Target, the uncharacterized Arabidopsis thaliana protein At4g17700: MEEYEFLVRVREAGGFDIEHLMDTKPSSCVIGCREFDNNDDYNAHIVLFARMGIHKYNMIQGTNLQLSCVEKYNYRSPRVYSAFYITLIAKDPDACNSLVTFQTRVVEEGFNMTKLSCNIARPKPGPQENAALPRHSVDLEPVDVFYKGSLPEWPPEDAFNDNI

Starting antibody Fv: VH: EVQLVESGGGVVQPGRSLRLSCSASGFTFSDYAMSWVRQAPGKGLEWVAYISYDGSNTYYPDSVKGRFTISRDNSKNTLFLQMDSLRPEDTGVYFCAREWDYEYFDYWGQGTPVTVSS VL: DIQMTQSPSSLSASVGDRVTITCRASQDISNYLTWYQQTPGKAPKLLIYDASNLQTGVPSRFSGSGSGTDYTFTISSLQPEDIATYYCQQYYNLPYTFGQGTKLQIT

Structure prediction before any mutation:
């Protein structure tokens, strides 16, 4: 399968639920699927991105969703950026602590996390949701406008080195 | 700052060849995919070639497939477009563009004019 | 190939006016759409990606919206420097394809 043909299939699936496509992935395509594991050194990075997505959604929608856990993430790491498609469970204190499956896409540009952007932050659309939000229902700005603090201390660089 | 400077355009007769160059600076060239996009006089934009960051993947629309060849020299930060069997409909301004790996073009050069006429 | 149809092909407006340009794709492109500005004699400049996300450094008077096959580009208050031709482009699939352009002039 040509690399661009695989990417179209990933786009058709929305980027978050792509495990069924991975058997057809070309070797040149830098995409991975991960179940979330608290013991993985990379997991602090993923939790930070999950919180950034929830905070951006809360600021725009006037909600108070809180991160309960991360379920899984997919990453795409071509040489100049890494994109993370994170599926997580959020809790809504204002709706009797109800749980919602939530999706966020965070892009890391450049070397050493110089720019982060959150392009998707939404409750997962589909039959399990009371009100499905479109992919772009939240008007997202690049995270470098939203988040300007130092990142947490990271694992050694080789733990993140999908670009070498 | 990102800079892309095209060169090698000119006036040629139909059936002849021309080689365009694009000199890149202000970013790590070998990390980005690149494309060529052309614009006929007074007309819109048409994508004509793509090359992956390492040169291993190239793509073309049917209008130029088999006649145009995109290439790159990462040691010289240079993108190329070899245009063979040129036709009058290939006349236009040719832009090189940086892209986000099969995504949109975030930086463009100023373009180099190509005229194919007898 | 995915065909992109822009409307109108040209328009004139006064400084301060709200300007709206539409772009229709021949199939669902799932917000894989950019808007470019090309001032006369210059290269295109990226304004909006993913249908609605403003590129860094682009003034907030520019916005994009839409989904599926129908997309809209808006200038909330037209400025003299906004004289240009505007193009939409889909990047859902190859070949990348552009709308035919909309020439914007100030009266």
């Amino acid at each position: 399968m040509e690399e661009y043909e695989f990417l179209v299939r990933v786009r058709e699936a929305g980027g978050f639920d792509i495990e069924h496509l991975m058997d057809t992935k070309p070797s040149s395509c830098v995409i991975g699927c991960r179940e979330f594991d608290n013991n993985d050194d990379y997991n602090a990075h993923i939790v930070l991105f999950a919180r950034m997505g929830i905070h951006k959604y809360n600021m725009i929608q006037g909600t108070n969703l809180q991160l309960s856990c991360v379920e899984k993430y997919n990453y795409r790491s071509p040489r100049v950026y890494s994109a993370f498609y994170i599926t997580l469970i959020a809790k809504d204190p204002d709706a009797c602590n109800s749980l919602v499956t939530f999706q966020t896409r965070v892009v890391e540009e450049g070397f050493n996390m110089t720019k982060l952007s959150c392009n998707i932050a939404r409750p997962k659309p589909g039959p399990q949701e009371n009100a499905a939000l479109p992919r772009h229902s939240v008007d997202l700005e690049p995270v470098d406008v939203f988040y300007k603090g130092s990142l947490p201390e990271w694992p050694p660089e080789d733990a993140f080195n999908d670009n070498i | 700052e990102v800079q892309l400077v095209e060169s090698g355009g000119g006036v040629v007769q139909p059936g002849r060849s021309l080689r365009l160059s694009c000199s890149a600076s202000g970013f790590t060239f070998s990390d980005y995919a690149m494309s060529w996009v052309r614009q006929a006089p007074g007309k819109g934009l048409e994508w004509v070639a793509y090359i992956s960051y390492d040169g291993s993947n190239t793509y073309y629309p049917d209008s130029v497939k088999g006649r145009f060849t995109i290439s790159r020299d990462n040691s010289k930060n240079t993108l190329f477009l070899q245009m063979d069997s040129l036709r009058p409909e290939d006349t236009g301004v040719y832009f090189c563009a940086r892209e986000w790996d099969y995504e949109y073009f975030d930086y463009w050069g100023q373009g180099t004019p190509v005229t194919v006429s007898s | 190939d995915i065909q992109m149809t822009q409307s109108p092909s040209s328009l004139s407006a006064s400084v301060g006016d709200r300007v709206t340009i539409t772009c229709r794709a021949s199939q669902d492109i799932s917000n894989y759409l950019t808007w470019y500005q090309q001032t006369p004699g210059k290269a295109p400049k990226l304004l909006i990606y993913d249908a609605s996300n403003l590129q860094t450094g682009v003034p907030s008077r520019f916005s994009g919206s839409g989904s599926g096959t129908d997309y809209t580009f808006t200038i909330s208050s037209l400025q003299p420097e906004d004289i240009a031709t505007y193009y939409c482009q889909q990047y859902y699939n190859l070949p990348y394809t552009f709308g035919q352009g909309t020439k914007l002039q100030i009266t």

The site combines a helix near the target's N-terminus, bearing E3, Y4, L7, V8 and R11, with a strand and loop running from R76 to Y81. The antibody's CDR-H3 reaches both parts, while its light chain gathers mainly along the helix. Antibody residues are marked heavy or light, and numbering is sequential along each chain. All structures and outcomes here come from computation, not measurement. Each trial is compared with the template, the best design up to that point.

## Trial 1

Light Y32W enlarges a CDR-L1 ring that lies against target R11. With this change, the predicted association seems to hold. Tryptophan meets the same arginine, suggesting that either aromatic face can serve. The starting design remains the template.

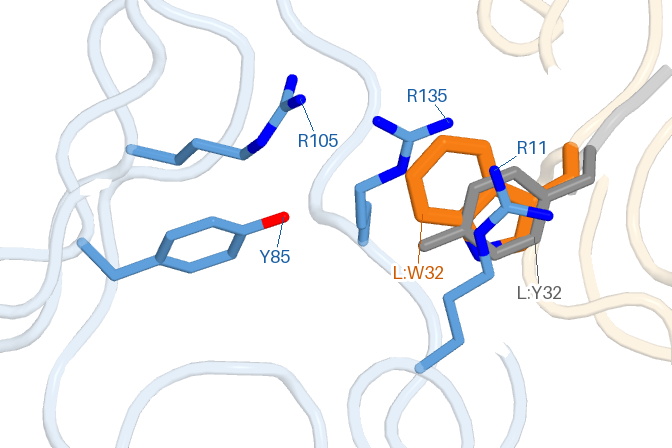
Light Y32W near target R11, Y85, R105 and R135, with the old side chain gray, the new one orange and target residues blue. In every panel, a dashed line is a polar contact in that particular model; a bond that most other predictions lack is treated as absent in the text.

## Trial 2

Heavy Y32W + Y102W replaces two tyrosines, the first touching target V80 and the second target E3, Y4, L7 and R11. In a word, the prediction is neutral, and the template stays. The pose shifts and heavy W102 loses target E3, but the other partners remain, which may explain the tolerance.

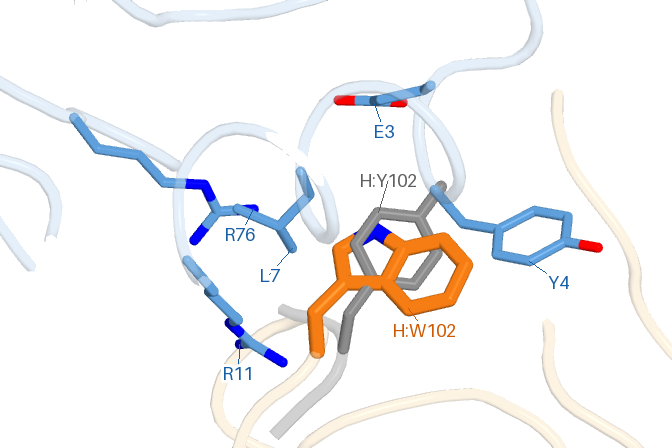
Heavy Y102W among target E3, Y4, L7, R11 and R76.

## Trial 3

Heavy A33S + E99D alters two residues with no consistent target contact. Predicted binding strength seems slightly higher than for the template, and both changes are carried forward. Neither new residue engages the target, and the shifted pose loses two interactions with target R76. Heavy D101 is no longer close to target E3, however, so less repulsion between these acids may contribute.

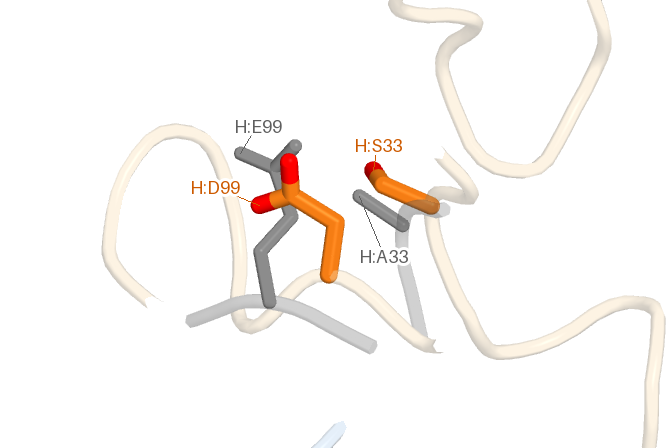
Heavy A33S + E99D, with no target residue near enough to draw.

## Trial 4

Heavy S33A + Y59R + D99E reverts those two noncontacting positions and replaces a CDR-H2 tyrosine resting on target Y4. With these changes, the modelled association seems to deteriorate sharply. No reliable pose emerges. Since the reversions undo only a slight gain, the likelier cause is the exchange of a ring for a flexible, charged side chain.

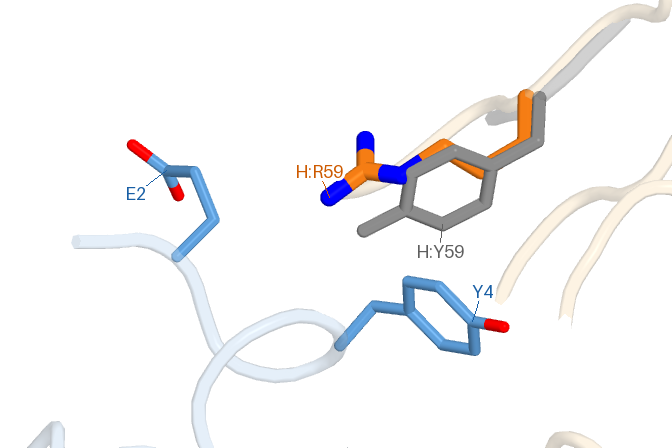
Heavy Y59R beside target E2 and Y4.

## Trial 5

Heavy S33A + Y59W + D99E makes the same reversions, with tryptophan replacing the tyrosine against target Y4. In short, the prediction is far worse. The pose is too uncertain to interpret, but aromatic character alone appears insufficient at heavy position 59. Tyrosine's size or hydroxyl may matter.

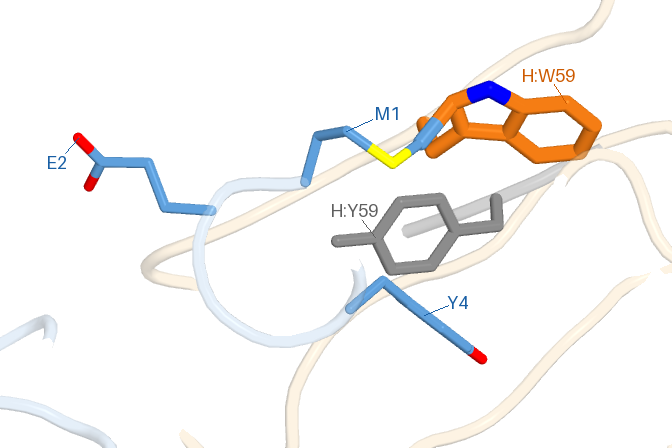
Heavy Y59W beside target M1, E2 and Y4.

## Trial 6

Heavy S33A + heavy D99E + light L94W combines the reversions with a change to a CDR-L3 leucine that touches target Y4 and shares a backbone hydrogen bond with it. Computed binding strength seems lower than for the template, which stays in place. The new contacts cannot be assigned with confidence. Tryptophan may crowd target Y4, although the reversions could account for part of the loss.

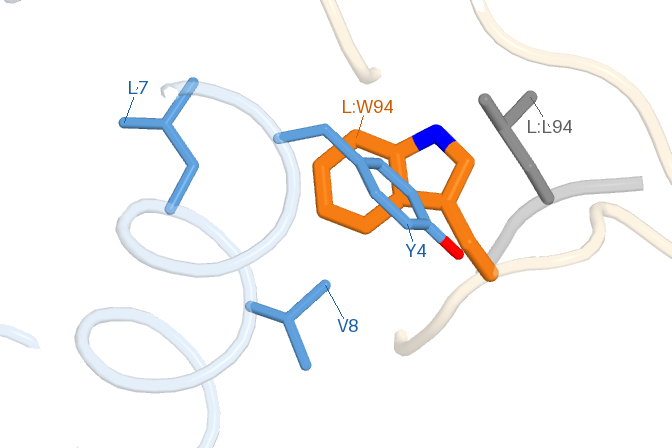
Light L94W near target Y4, L7 and V8.

## Trial 7

Heavy W100R + light N31D + light N53Y alters three loops. The tryptophan lies against target V80, Y81 and E109, light N31 grazes target V138, and light N53 touches target P142. With these changes, the predicted association seems to improve, and the variant becomes the template.

In a shifted pose, heavy R100 keeps target Y81 and forms a salt bridge with target E109. Light D31 hydrogen-bonds to target H136, against which light Y53 also settles. Both charge pairing and ring packing are plausible contributors, but this trial cannot separate them.

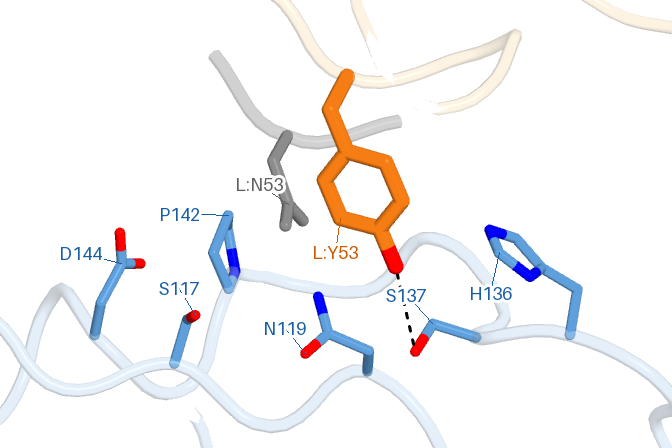
Light N53Y near target N119, H136, S137 and P142.

## Trial 8

Light D31N reverts the aspartate that hydrogen-bonds to target H136. The computed verdict, in a word, is neutral. Asparagine lies along target P134, R135 and H136, and salt bridges appear elsewhere. The negative charge therefore seems unnecessary for the preceding gain, though the template keeps light D31.

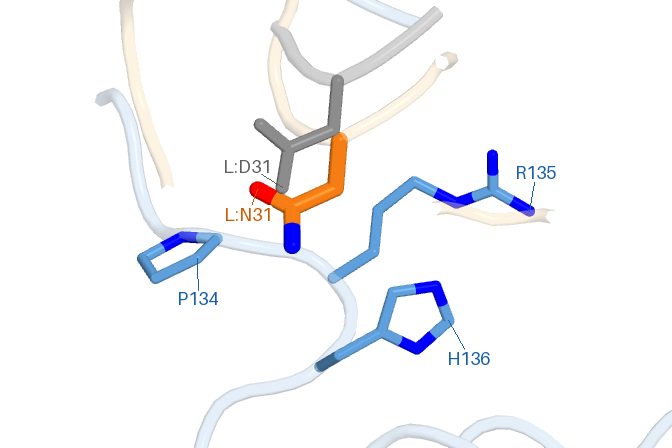
Light D31N alongside target P134, R135 and H136.

## Trial 9

Heavy Y32K replaces the CDR-H1 ring that covers target V80. Predicted binding strength seems lower than for the template, so the change is dropped. Lysine hydrogen-bonds to the backbone of target V80, while heavy D101 loses target P78. A polar bond probably compensates poorly for the nonpolar packing that tyrosine and tryptophan both offer valine.

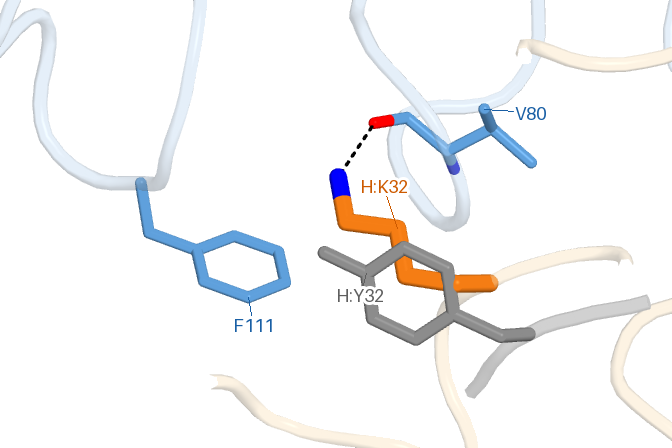
Heavy Y32K near target V80 and F111.

## Trial 10

Heavy S52K + heavy P61A + light S30Y changes two CDR serines and a framework proline, none in regular contact with the target. With this set, the modelled association seems to improve, and all three enter the template.

Heavy K52 forms a salt bridge with target E3, which loses its hydrogen bond to heavy N57, and also bonds to the backbone of target S28. Light Y30 rests on target E12, while heavy A61 makes no lasting contact. New contacts at both ends of the helix may explain the gain, though no single change is isolated.

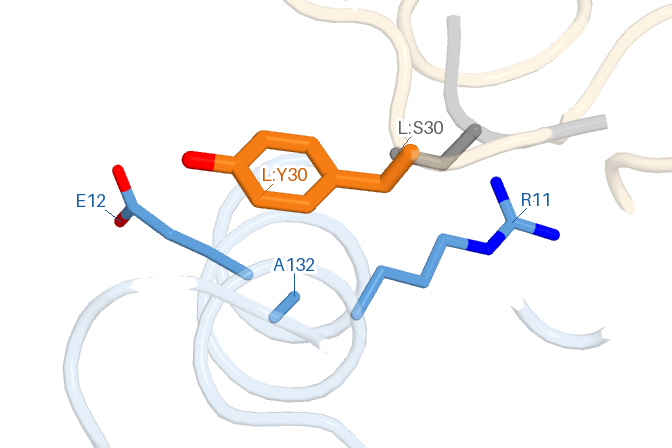
Light S30Y near target R11, E12 and A132.

## Trial 11

Light Y30R replaces the ring lying on target E12. In a word, the expected effect is neutral, and the template is unchanged. Arginine touches target E12, A131 and A132, hydrogen-bonding to the backbones of the first two. Its long side chain apparently substitutes for the ring without net benefit.

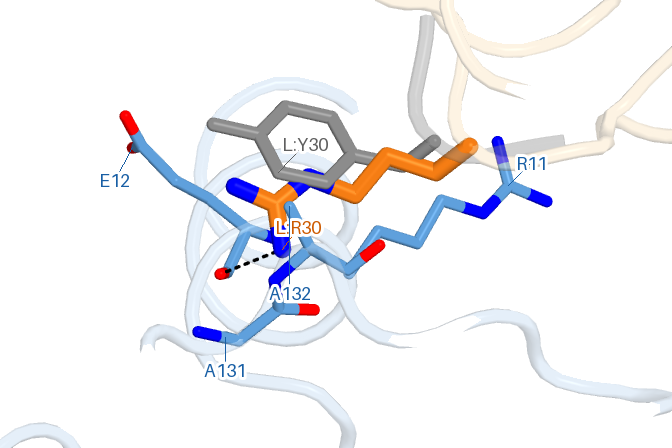
Light Y30R among target R11, E12, A131 and A132.

## Trial 12

Heavy Y32W + light Y30R + light D31S replaces the tyrosines on target V80 and E12, along with an aspartate that now only brushes target R135 and H136. Computed binding strength seems level with the template, which is retained. Heavy W32 still covers target V80, light R30 bonds to the target backbone at R11, A131 and L133, and light S31 stays peripheral. Preserved packing and an exchange of edge contacts probably explain the tie.

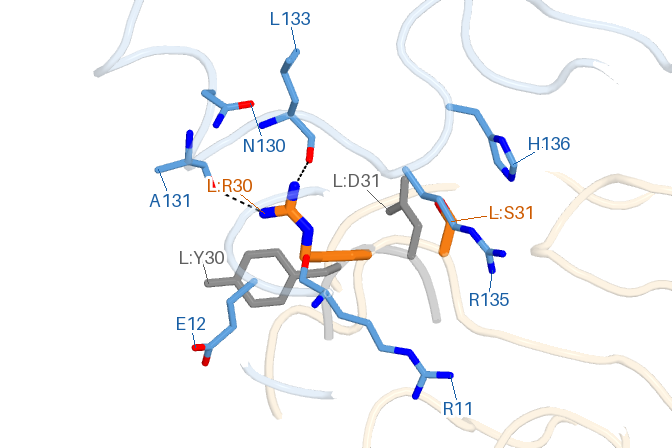
Light Y30R + D31S near target R11, E12, A131, L133, R135 and H136.

## Trial 13

Heavy K52Q + light Y32W changes the lysine linking target E3 and S28 and the ring against target R11. With this pair, the predicted association seems to deteriorate greatly, and the template stands.

Glutamine hydrogen-bonds to target E3 but lacks the salt bridge and the bond to target S28. Light W32 touches target R11 and R105, and heavy-chain contacts rearrange elsewhere. Because light Y32W is neutral in trial 1, suspicion falls on heavy K52Q. The background differs, however, and earlier templates manage with serine at heavy position 52, so lost charge may be only part of the cause.

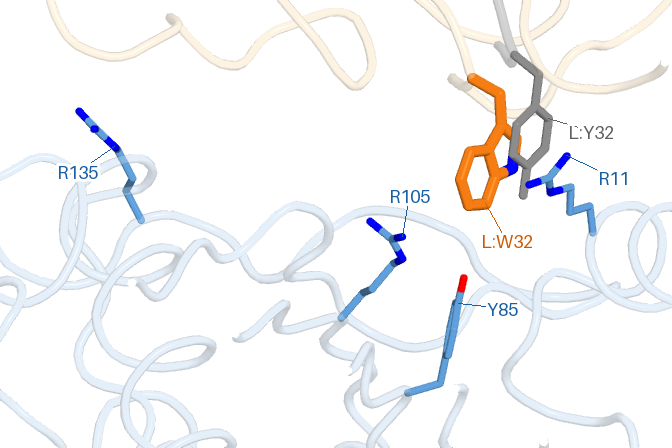
Light Y32W near target R11, Y85, R105 and R135.

## Trial 14

Heavy Y32W + light Y30R replaces the rings on target V80 and E12 while leaving light D31 in place. The prediction comes down to one word, neutral, and the template stays. Both new residues keep those partners, and light R30 bonds to the backbone of target R11. Comparison with trial 12 suggests that aspartate and serine serve about equally at light position 31.

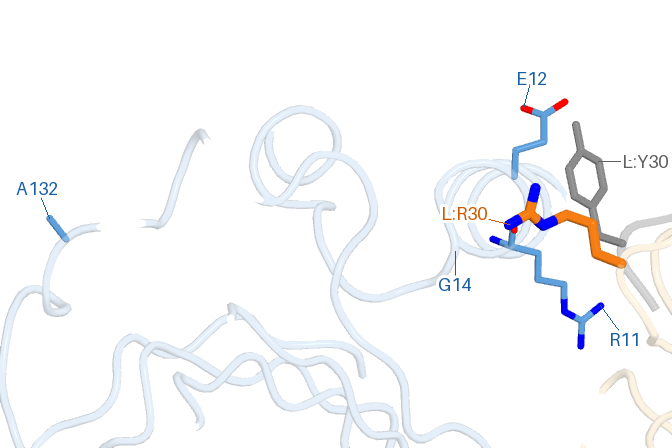
Light Y30R near target R11, E12, G14 and A132.

## The resulting design

The best design overall comes from trial 10: VH: EVQLVESGGGVVQPGRSLRLSCSASGFTFSDYSMSWVRQAPGKGLEWVAYIKYDGSNTYYADSVKGRFTISRDNSKNTLFLQMDSLRPEDTGVYFCARDRDYEYFDYWGQGTPVTVSS VL: DIQMTQSPSSLSASVGDRVTITCRASQDIYDYLTWYQQTPGKAPKLLIYDASYLQTGVPSRFSGSGSGTDYTFTISSLQPEDIATYYCQQYYNLPYTFGQGTKLQIT

It carries heavy A33S + S52K + P61A + E99D + W100R and light S30Y + N31D + N53Y. It is predicted to be far better than the starting design, and its interface is modelled with moderate confidence.

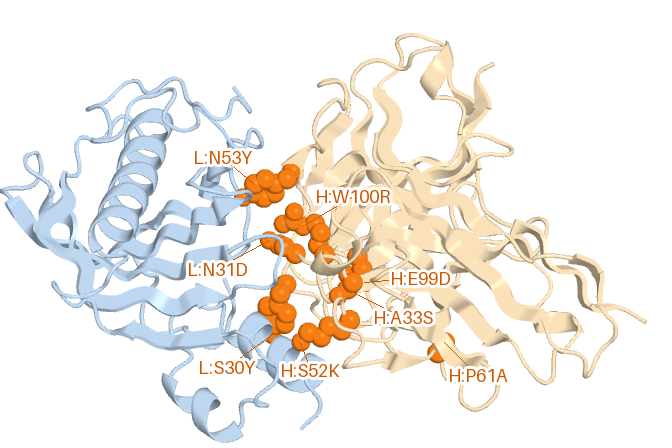
The final complex, with the target pale blue, the antibody pale orange and side chains that differ from the start as orange spheres.

Along the target helix, the predictions favor aromatic packing with a complementary charge. Heavy Y59 and light L94 meet target Y4, heavy Y102 lies along the helix, light Y32 and Y92 flank target R11, and lysine at heavy position 52 pairs with target E3. Across the neighbouring strands and loop, they favor a ring at heavy position 32 against target V80. The best model also pairs heavy D31 with target R79, heavy D101 and E103 with target R76, and heavy R100 with target E109, though none of these is tested alone.

The edges appear more permissive. Light position 30 accepts tyrosine or arginine, and light position 31 accepts aspartate, asparagine or serine. Tryptophan brings no evident advantage at heavy positions 32 and 102 or light position 32. The predictions argue against lysine at heavy position 32 and, on the evidence of combined changes, against arginine or tryptophan at heavy position 59, tryptophan at light position 94 and glutamine at heavy position 52.